On bacterial ribosome-binding factor A, the surface covered by this 68-residue minibinder spans a patch of β-strands and the helix at the C-terminal end of the chain. It mixes aromatic and aliphatic side chains with charged ones. All structures and binding effects described here are computed estimates that only experiments could confirm.

Target sequence: MGLRQERLADEVRDVLAECFLGGKMSDPRLESVTITAVKISADLQLAYVYYRVYGDDKGEQAQKGLESAAGYLKKKLAKSLDVRRVPELKFFFDESIEHASRIEELLKKL

Starting binder: SRKDEIIDYVTFKFMAFLYEVQKAKRDGKSPEEVREIKRRLIEETLEEVKRNGVPEPYRQVLREIMEQ

Structure prediction before any mutation:
Amino acid sequence: MGLRQERLADEVRDVLAECFLGGKMSDPRLESVTITAVKISADLQLAYVYYRVYGDDKGEQAQKGLESAAGYLKKKLAKSLDVRRVPELKFFFDESIEHASRIEELLKKL
Amino acid sequence: SRKDEIIDYVTFKFMAFLYEVQKAKRDGKSPEEVREIKRRLIEETLEEVKRNGVPEPYRQVLREIMEQ
Repeated sequence: MGLRQERLADEVRDVLAECFLGGKMSDPRLESVTITAVKISADLQLAYVYYRVYGDDKGEQAQKGLESAAGYLKKKLAKSLDVRRVPELKFFFDESIEHASRIEELLKKL
Repeated sequence: SRKDEIIDYVTFKFMAFLYEVQKAKRDGKSPEEVREIKRRLIEETLEEVKRNGVPEPYRQVLREIMEQ
């Protein structure tokens, strides 16, 4: 039931991960960013993008750099994905995946 | 399934809420300001999911976790 979302999420993750390879991002706040996971809403309008900052503490500056780069990243997605509308990007440090898993577990018990 | 769709939707709304609360903290707002923003977002989020047909048991779980 979430197969289309999962496939789109994989495509988004792959495109975004490519953007962070080998110094392609000029913003120094993004040098150590790695995209770890992407989840797409059921209506395909939102992409929750999880990241880690490699080698150091989690970075408030990495979060701000990602938010600043969102427009550029959406343009890359538009060119790489054959879709009419690119989902809006929201960036979460990777530990936030645990919060998503927790509420999913609670809701599944209902 | 309908249940899976509700779970995905509610989970996304919770993560959007968390994002905005974390943003308020990053923007340097005081603890009191963050508490008020959180309170407002809880109400707005619950109203939105209700308008979009999320049943009360799921809304109650959402409320409880947002209030933590």

The binder's first helix lies across both parts of this surface, with F12 and M15 against target Y48 and I7 and T11 against the target helix. Its third helix covers the target from R102 to L110. Each step is compared with the parent sequence, the best design up to that point.

## Step 1: D4E, V10I and E20M

Together, these first-helix mutations rank worse. In the parent sequence, D4 has no stable partner, V10 rests on target L107 and E20 grazes target K90. The variant cannot be placed reliably on the target, and no single mutation can be blamed.

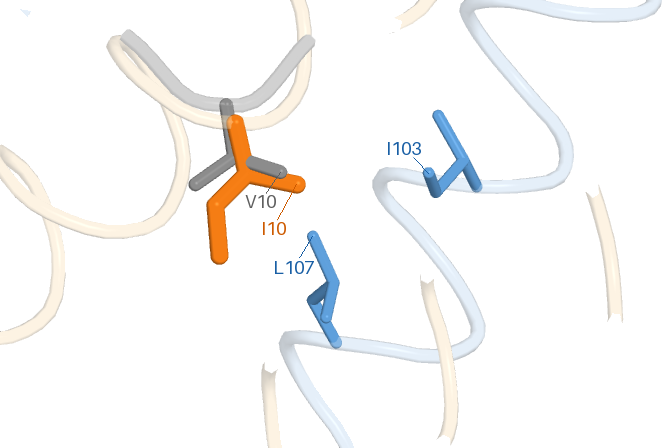
V10I near target I103 and L107, with the old side chain in gray, the new one in orange and target residues in blue. Here and below, any dashes link polar atoms that lie close in one sampled model; only those that persist from model to model count as bonds in the text.

## Step 2: L18R

L18R, in the first helix, leaves the ranking essentially unchanged. Arginine keeps leucine's packing against target H99 and adds hydrogen bonds to target S96 and H99. These may only repay the cost of ordering a flexible, charged side chain.

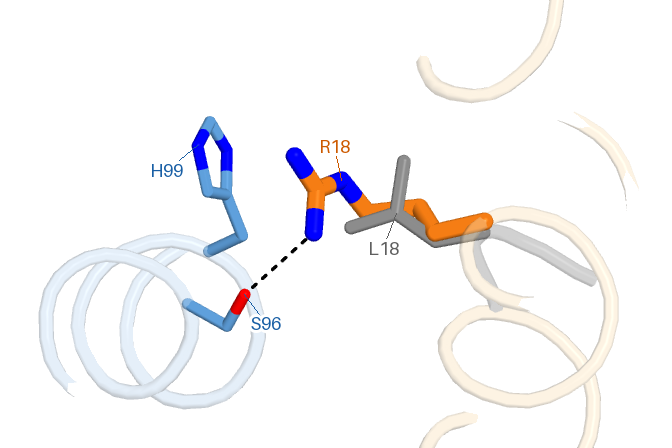
L18R with target S96 and H99.

## Step 3: Y58K

With Y58K in the third helix, the design ranks about level. Lysine's hydrocarbon stem covers target L107 and L110 as tyrosine did, so a ring seems dispensable. Elsewhere, binder K3 loses touch with target K108, and binder Q68 loses its hydrogen bond to target R102.

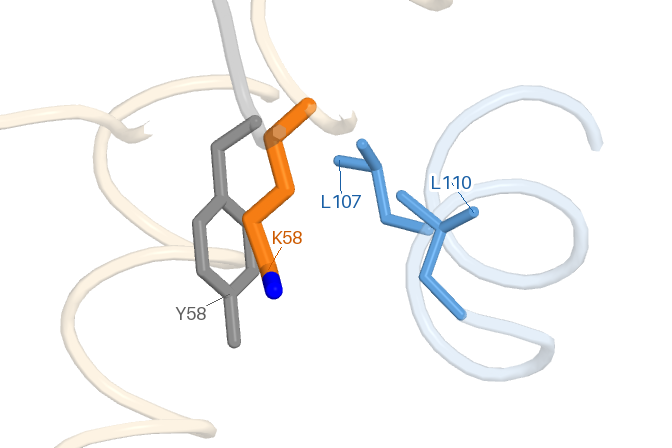
Y58K with target L107 and L110.

## Step 4: K3R

K3R, at the start of the first helix, makes no appreciable difference. Both long, basic side chains lie against target K108 and donate a hydrogen bond to its backbone. Binder Q68 again lets go of target R102, apparently at little cost.

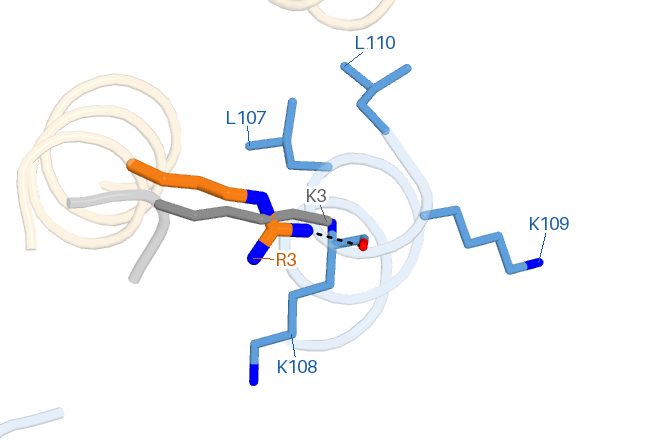
K3R beside target L107 to L110.

## Step 5: D4E

Alone, D4E ranks much like the parent sequence. Neither acid holds a lasting target contact from this first-helix position, and the bond from binder Q68 to target R102 lapses once more. The setback in step 1 therefore probably involves V10I, E20M or the combination.

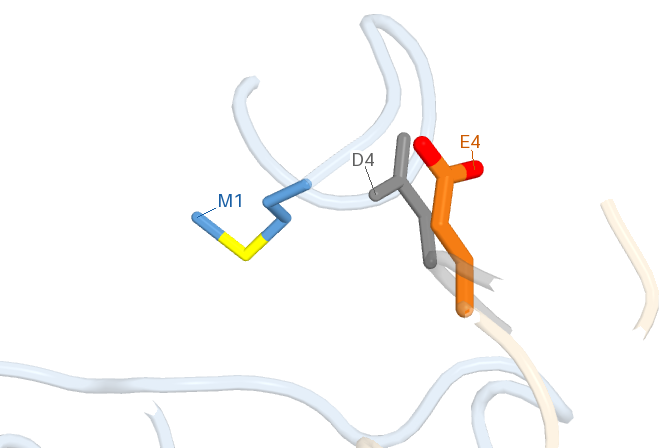
D4E near target M1.

## Step 6: V61Y

V61Y in the third helix gives a poorer predicted binder. Valine nestles among target L106, L107 and L110, whereas the tyrosine variant has no dependable binding geometry. A large ring with a polar tip plausibly overfills this hydrophobic spot.

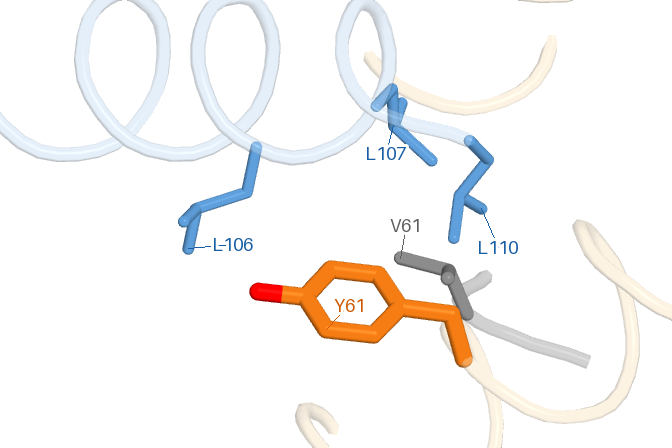
V61Y with target L106, L107 and L110.

## Step 7: Q60K

The ranking holds steady with Q60K, also in the third helix. Neither glutamine nor lysine engages the target consistently, so the added charge has no evident partner.

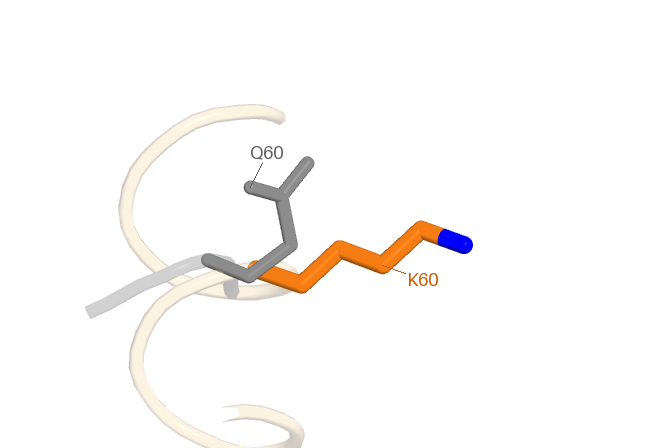
Q60K, with no target residue close enough to be drawn.

## Step 8: I7F

I7F ranks worse. From the first helix, isoleucine fits against target E104, L107 and K108, while the phenylalanine variant yields no trustworthy arrangement of the complex. Both residues are hydrophobic, which points to size or shape as the problem.

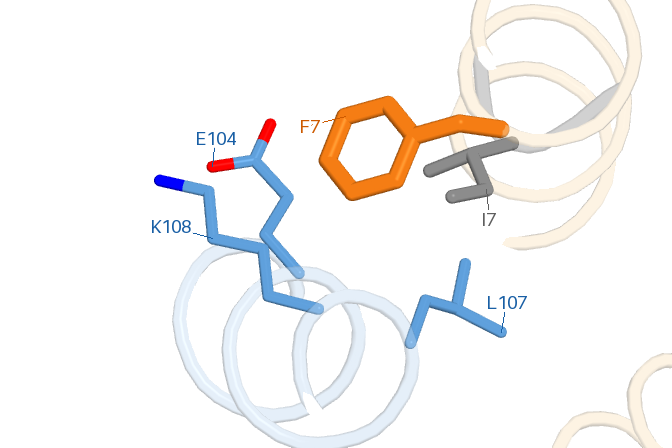
I7F with target E104, L107 and K108.

## Step 9: Q22H

Predicted binding is about the same after Q22H. This first-helix glutamine only brushes target S96, and histidine makes no persistent contact, so little is given up. The starting design remains the parent sequence.

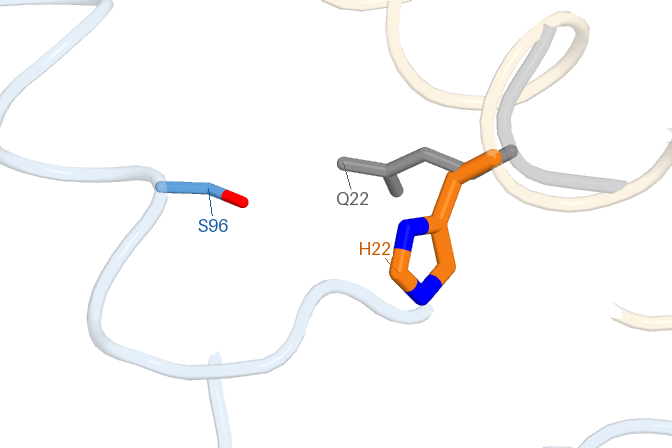
Q22H near target S96.

## Step 10: V10E

V10E, in the first helix, makes a poorer predicted binder. Valine packs against target L107, but with glutamate the binder's placement becomes uncertain. A carboxylate beside a leucine would probably shed water without finding a polar partner in return.

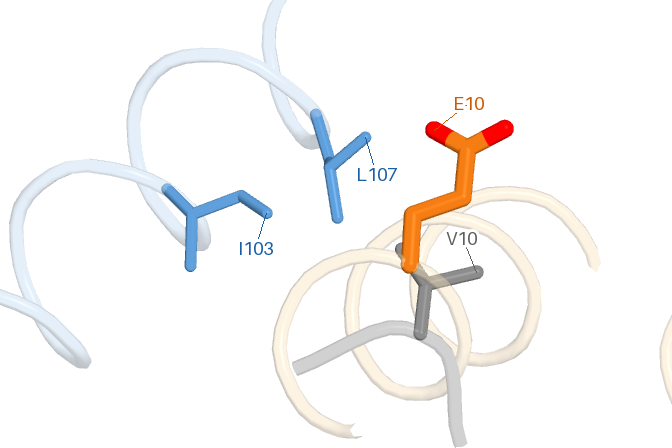
V10E laid onto the parent sequence's pose, with target I103 and L107.

## Step 11: A16D

With A16D in the first helix, the design ranks far better. Alanine offers only a backbone hydrogen bond to target Y48. Aspartate preserves it and adds a salt bridge to K90 on the target's strands. Pairing with that positive charge likely explains the gain, and this variant becomes the parent sequence.

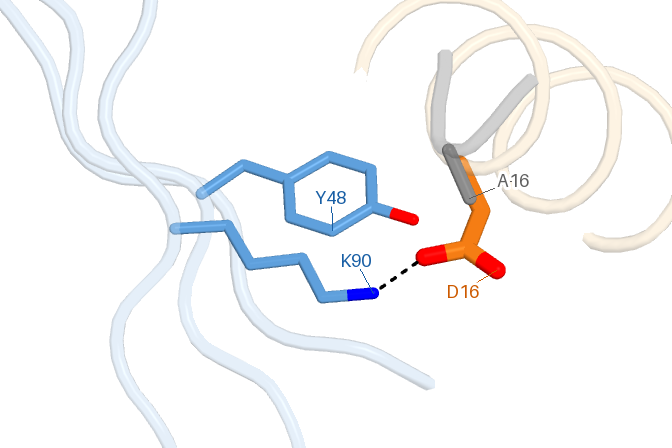
A16D with target Y48 and K90.

## Step 12: T11W

The first-helix mutation T11W ranks worse. Threonine sits against target A100, I103 and E104. Tryptophan leaves I103, reaches target K39 and Y50, and hydrogen bonds to the backbone of A100.

Its neighbours shift too. Binder M15 trades target S96 for Y50, and binder Q22 bonds to S96. Binder I7 loses target E104, and binder F12 loses its backbone bond to target Y48. The bulky ring seems to disturb the fit more than its new contacts can repay.

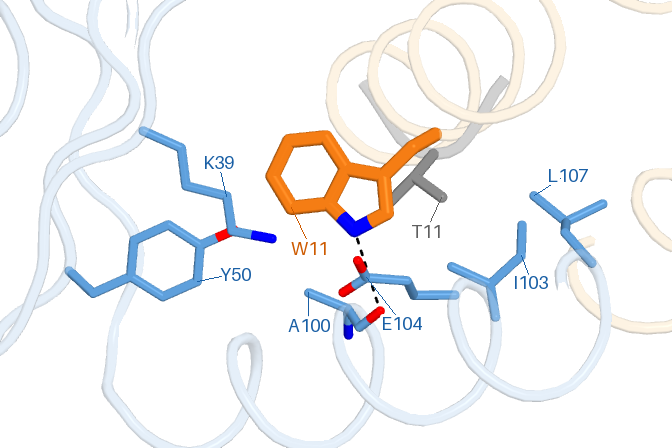
T11W with target K39, Y50, A100, I103 and E104.

## Step 13: D8E, F14Y and E20D

These first-helix mutations together give a better predicted binder, and all are carried forward. D8 only skims target Q5, whereas the longer E8 hydrogen bonds to it. Y14 covers target H99 and I103 as F14 did. The shorter D20 gives up the salt bridge that E20 makes with target K90 in the parent sequence. This step alone cannot assign the credit.

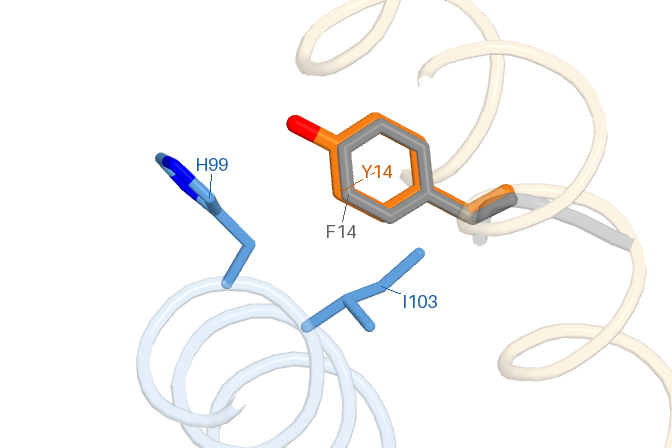
F14Y with target H99 and I103.

## Step 14: I65E

I65E, in the third helix, ranks far better and becomes the parent sequence. Isoleucine lies against target R102 and I103. Glutamate forms a salt bridge with R102 while its stem touches target I103 and L106, a reasonable match for this partly charged, partly hydrophobic site.

The first helix also adjusts: binder D16 gains packing on target Y48 and binder Y19 on target F91, while binder F12 loses its backbone bond to Y48. The gain could be local or reflect this wider resettling.

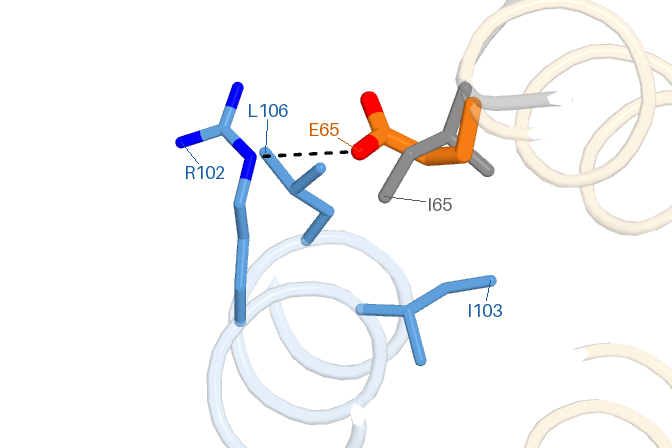
I65E with target R102, I103 and L106.

## Step 15: E65A

At the same position, E65A ranks on a par with the parent sequence. Alanine retains contact with target I103 but loses both L106 and the salt bridge to R102. The bridge alone is therefore unlikely to explain step 14, and removing the bulky, branched isoleucine may matter more. Glutamate is retained.

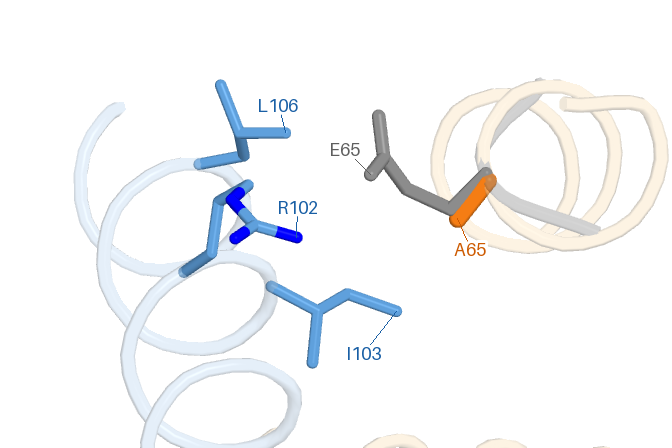
E65A with target R102, I103 and L106.

## Step 16: Y14T

Y14T in the first helix produces a poorer predicted binder. Tyrosine spans target H99 and I103, but threonine reaches only I103. Binder M15 also loses target Y48 and H99, and binder V61 loses target L106, suggesting that the ring supports the surrounding packing.

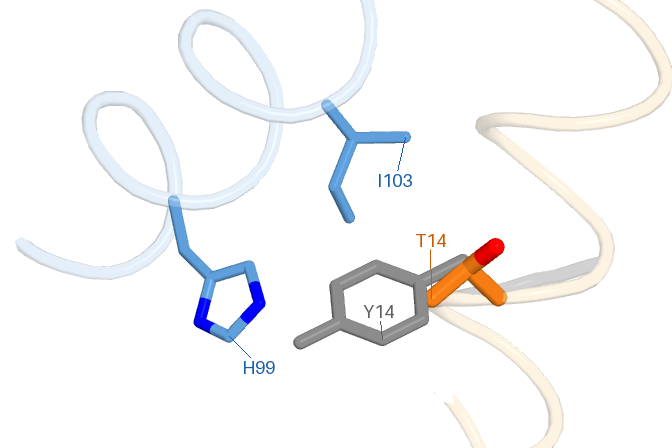
Y14T with target H99 and I103.

## Step 17: L18V, Y58Q and E65W

This combination, spread over the first and third helices, ranks far worse. V18 no longer reaches target H99 as leucine did, while Q58 keeps tyrosine's contacts with target L107 and L110. W65 lies on target R102, I103 and L106 without glutamate's salt bridge.

Binder Y14 and M15 also lose target H99, and binder P57 loses target L110. Uncovering H99 and crowding position 65 are both plausible causes, but their effects cannot be separated.

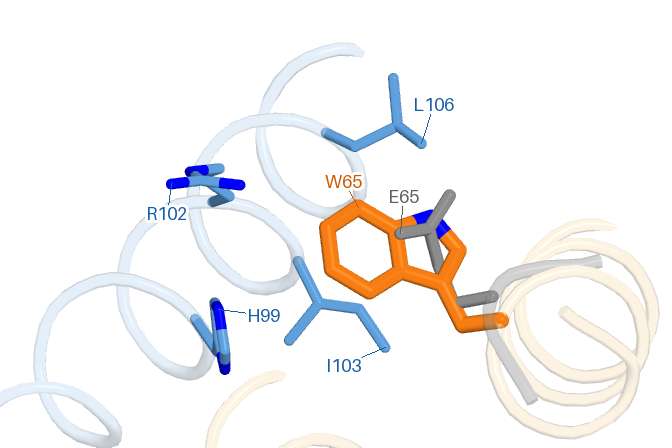
E65W with target H99, R102, I103 and L106.

## Step 18: E8D

Restoring aspartate in the first helix with E8D gives a far poorer predicted binder. Glutamate packs against target M1 and hydrogen bonds to target Q5, whereas aspartate merely grazes Q5 and A42. Binder D16 also loses its packing on target Y48, although binder F12 regains its backbone bond there. Since the charge is unchanged, reach seems decisive, which suggests that D8E contributed in step 13.

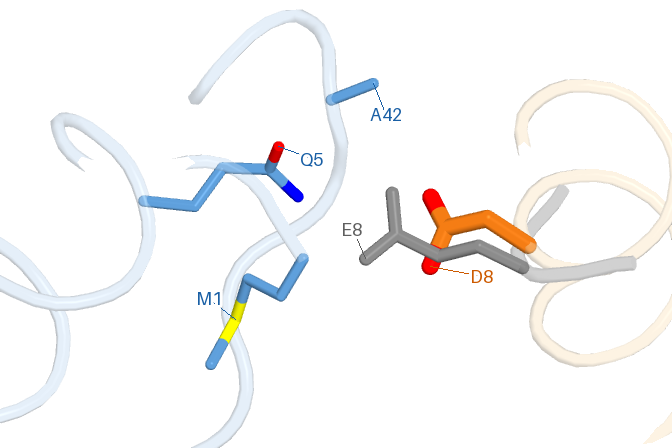
E8D with target M1, Q5 and A42.

## The resulting design

The best design is the one from step 14, carrying D8E, F14Y, A16D, E20D and I65E. It ranks far better than the starting binder, and its interface is predicted with confidence.

Final binder: SRKDEIIEYVTFKYMDFLYDVQKAKRDGKSPEEVREIKRRLIEETLEEVKRNGVPEPYRQVLREEMEQ

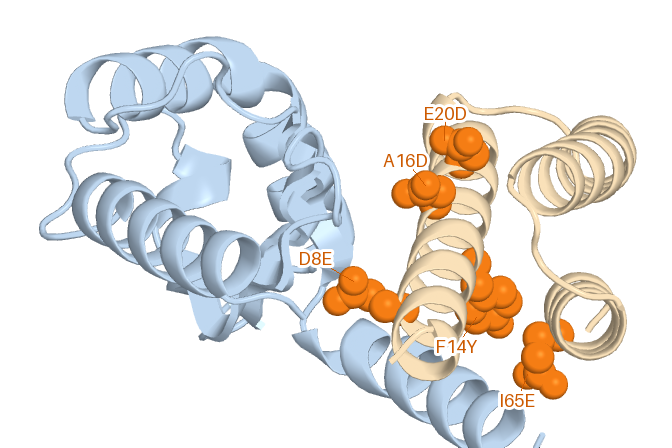
The final complex, with the target in pale blue, the binder in pale orange and side chains that differ from the start as orange spheres.

## What this target wants

Along the target's C-terminal helix, the predictions favor compact side chains: binder I7, V10 and V61 around target L107, and binder T11 against target A100, I103 and E104. They favor a ring at binder position 14, covering target H99 and I103. Binder F12, M15 and Y19 cover the strands, and Y19 and R26 make polar contacts with target E67, though none of these binder residues is varied here.

Around this core, the predictions favor well-placed acids on the binder: aspartate at 16 for target K90, and glutamate at 8, long enough to reach target Q5. At binder position 65, glutamate is preferred to isoleucine, with alanine about as good. Binder positions 3, 4, 18, 22, 58 and 60 tolerate the single mutations tried.

The changes to avoid, by these predictions, are large rings at binder positions 7, 11 and 61, an acid at 10, and shorter side chains at 8 and 14. Additional contacts are no guarantee of better predicted binding, especially when they unsettle the packing nearby.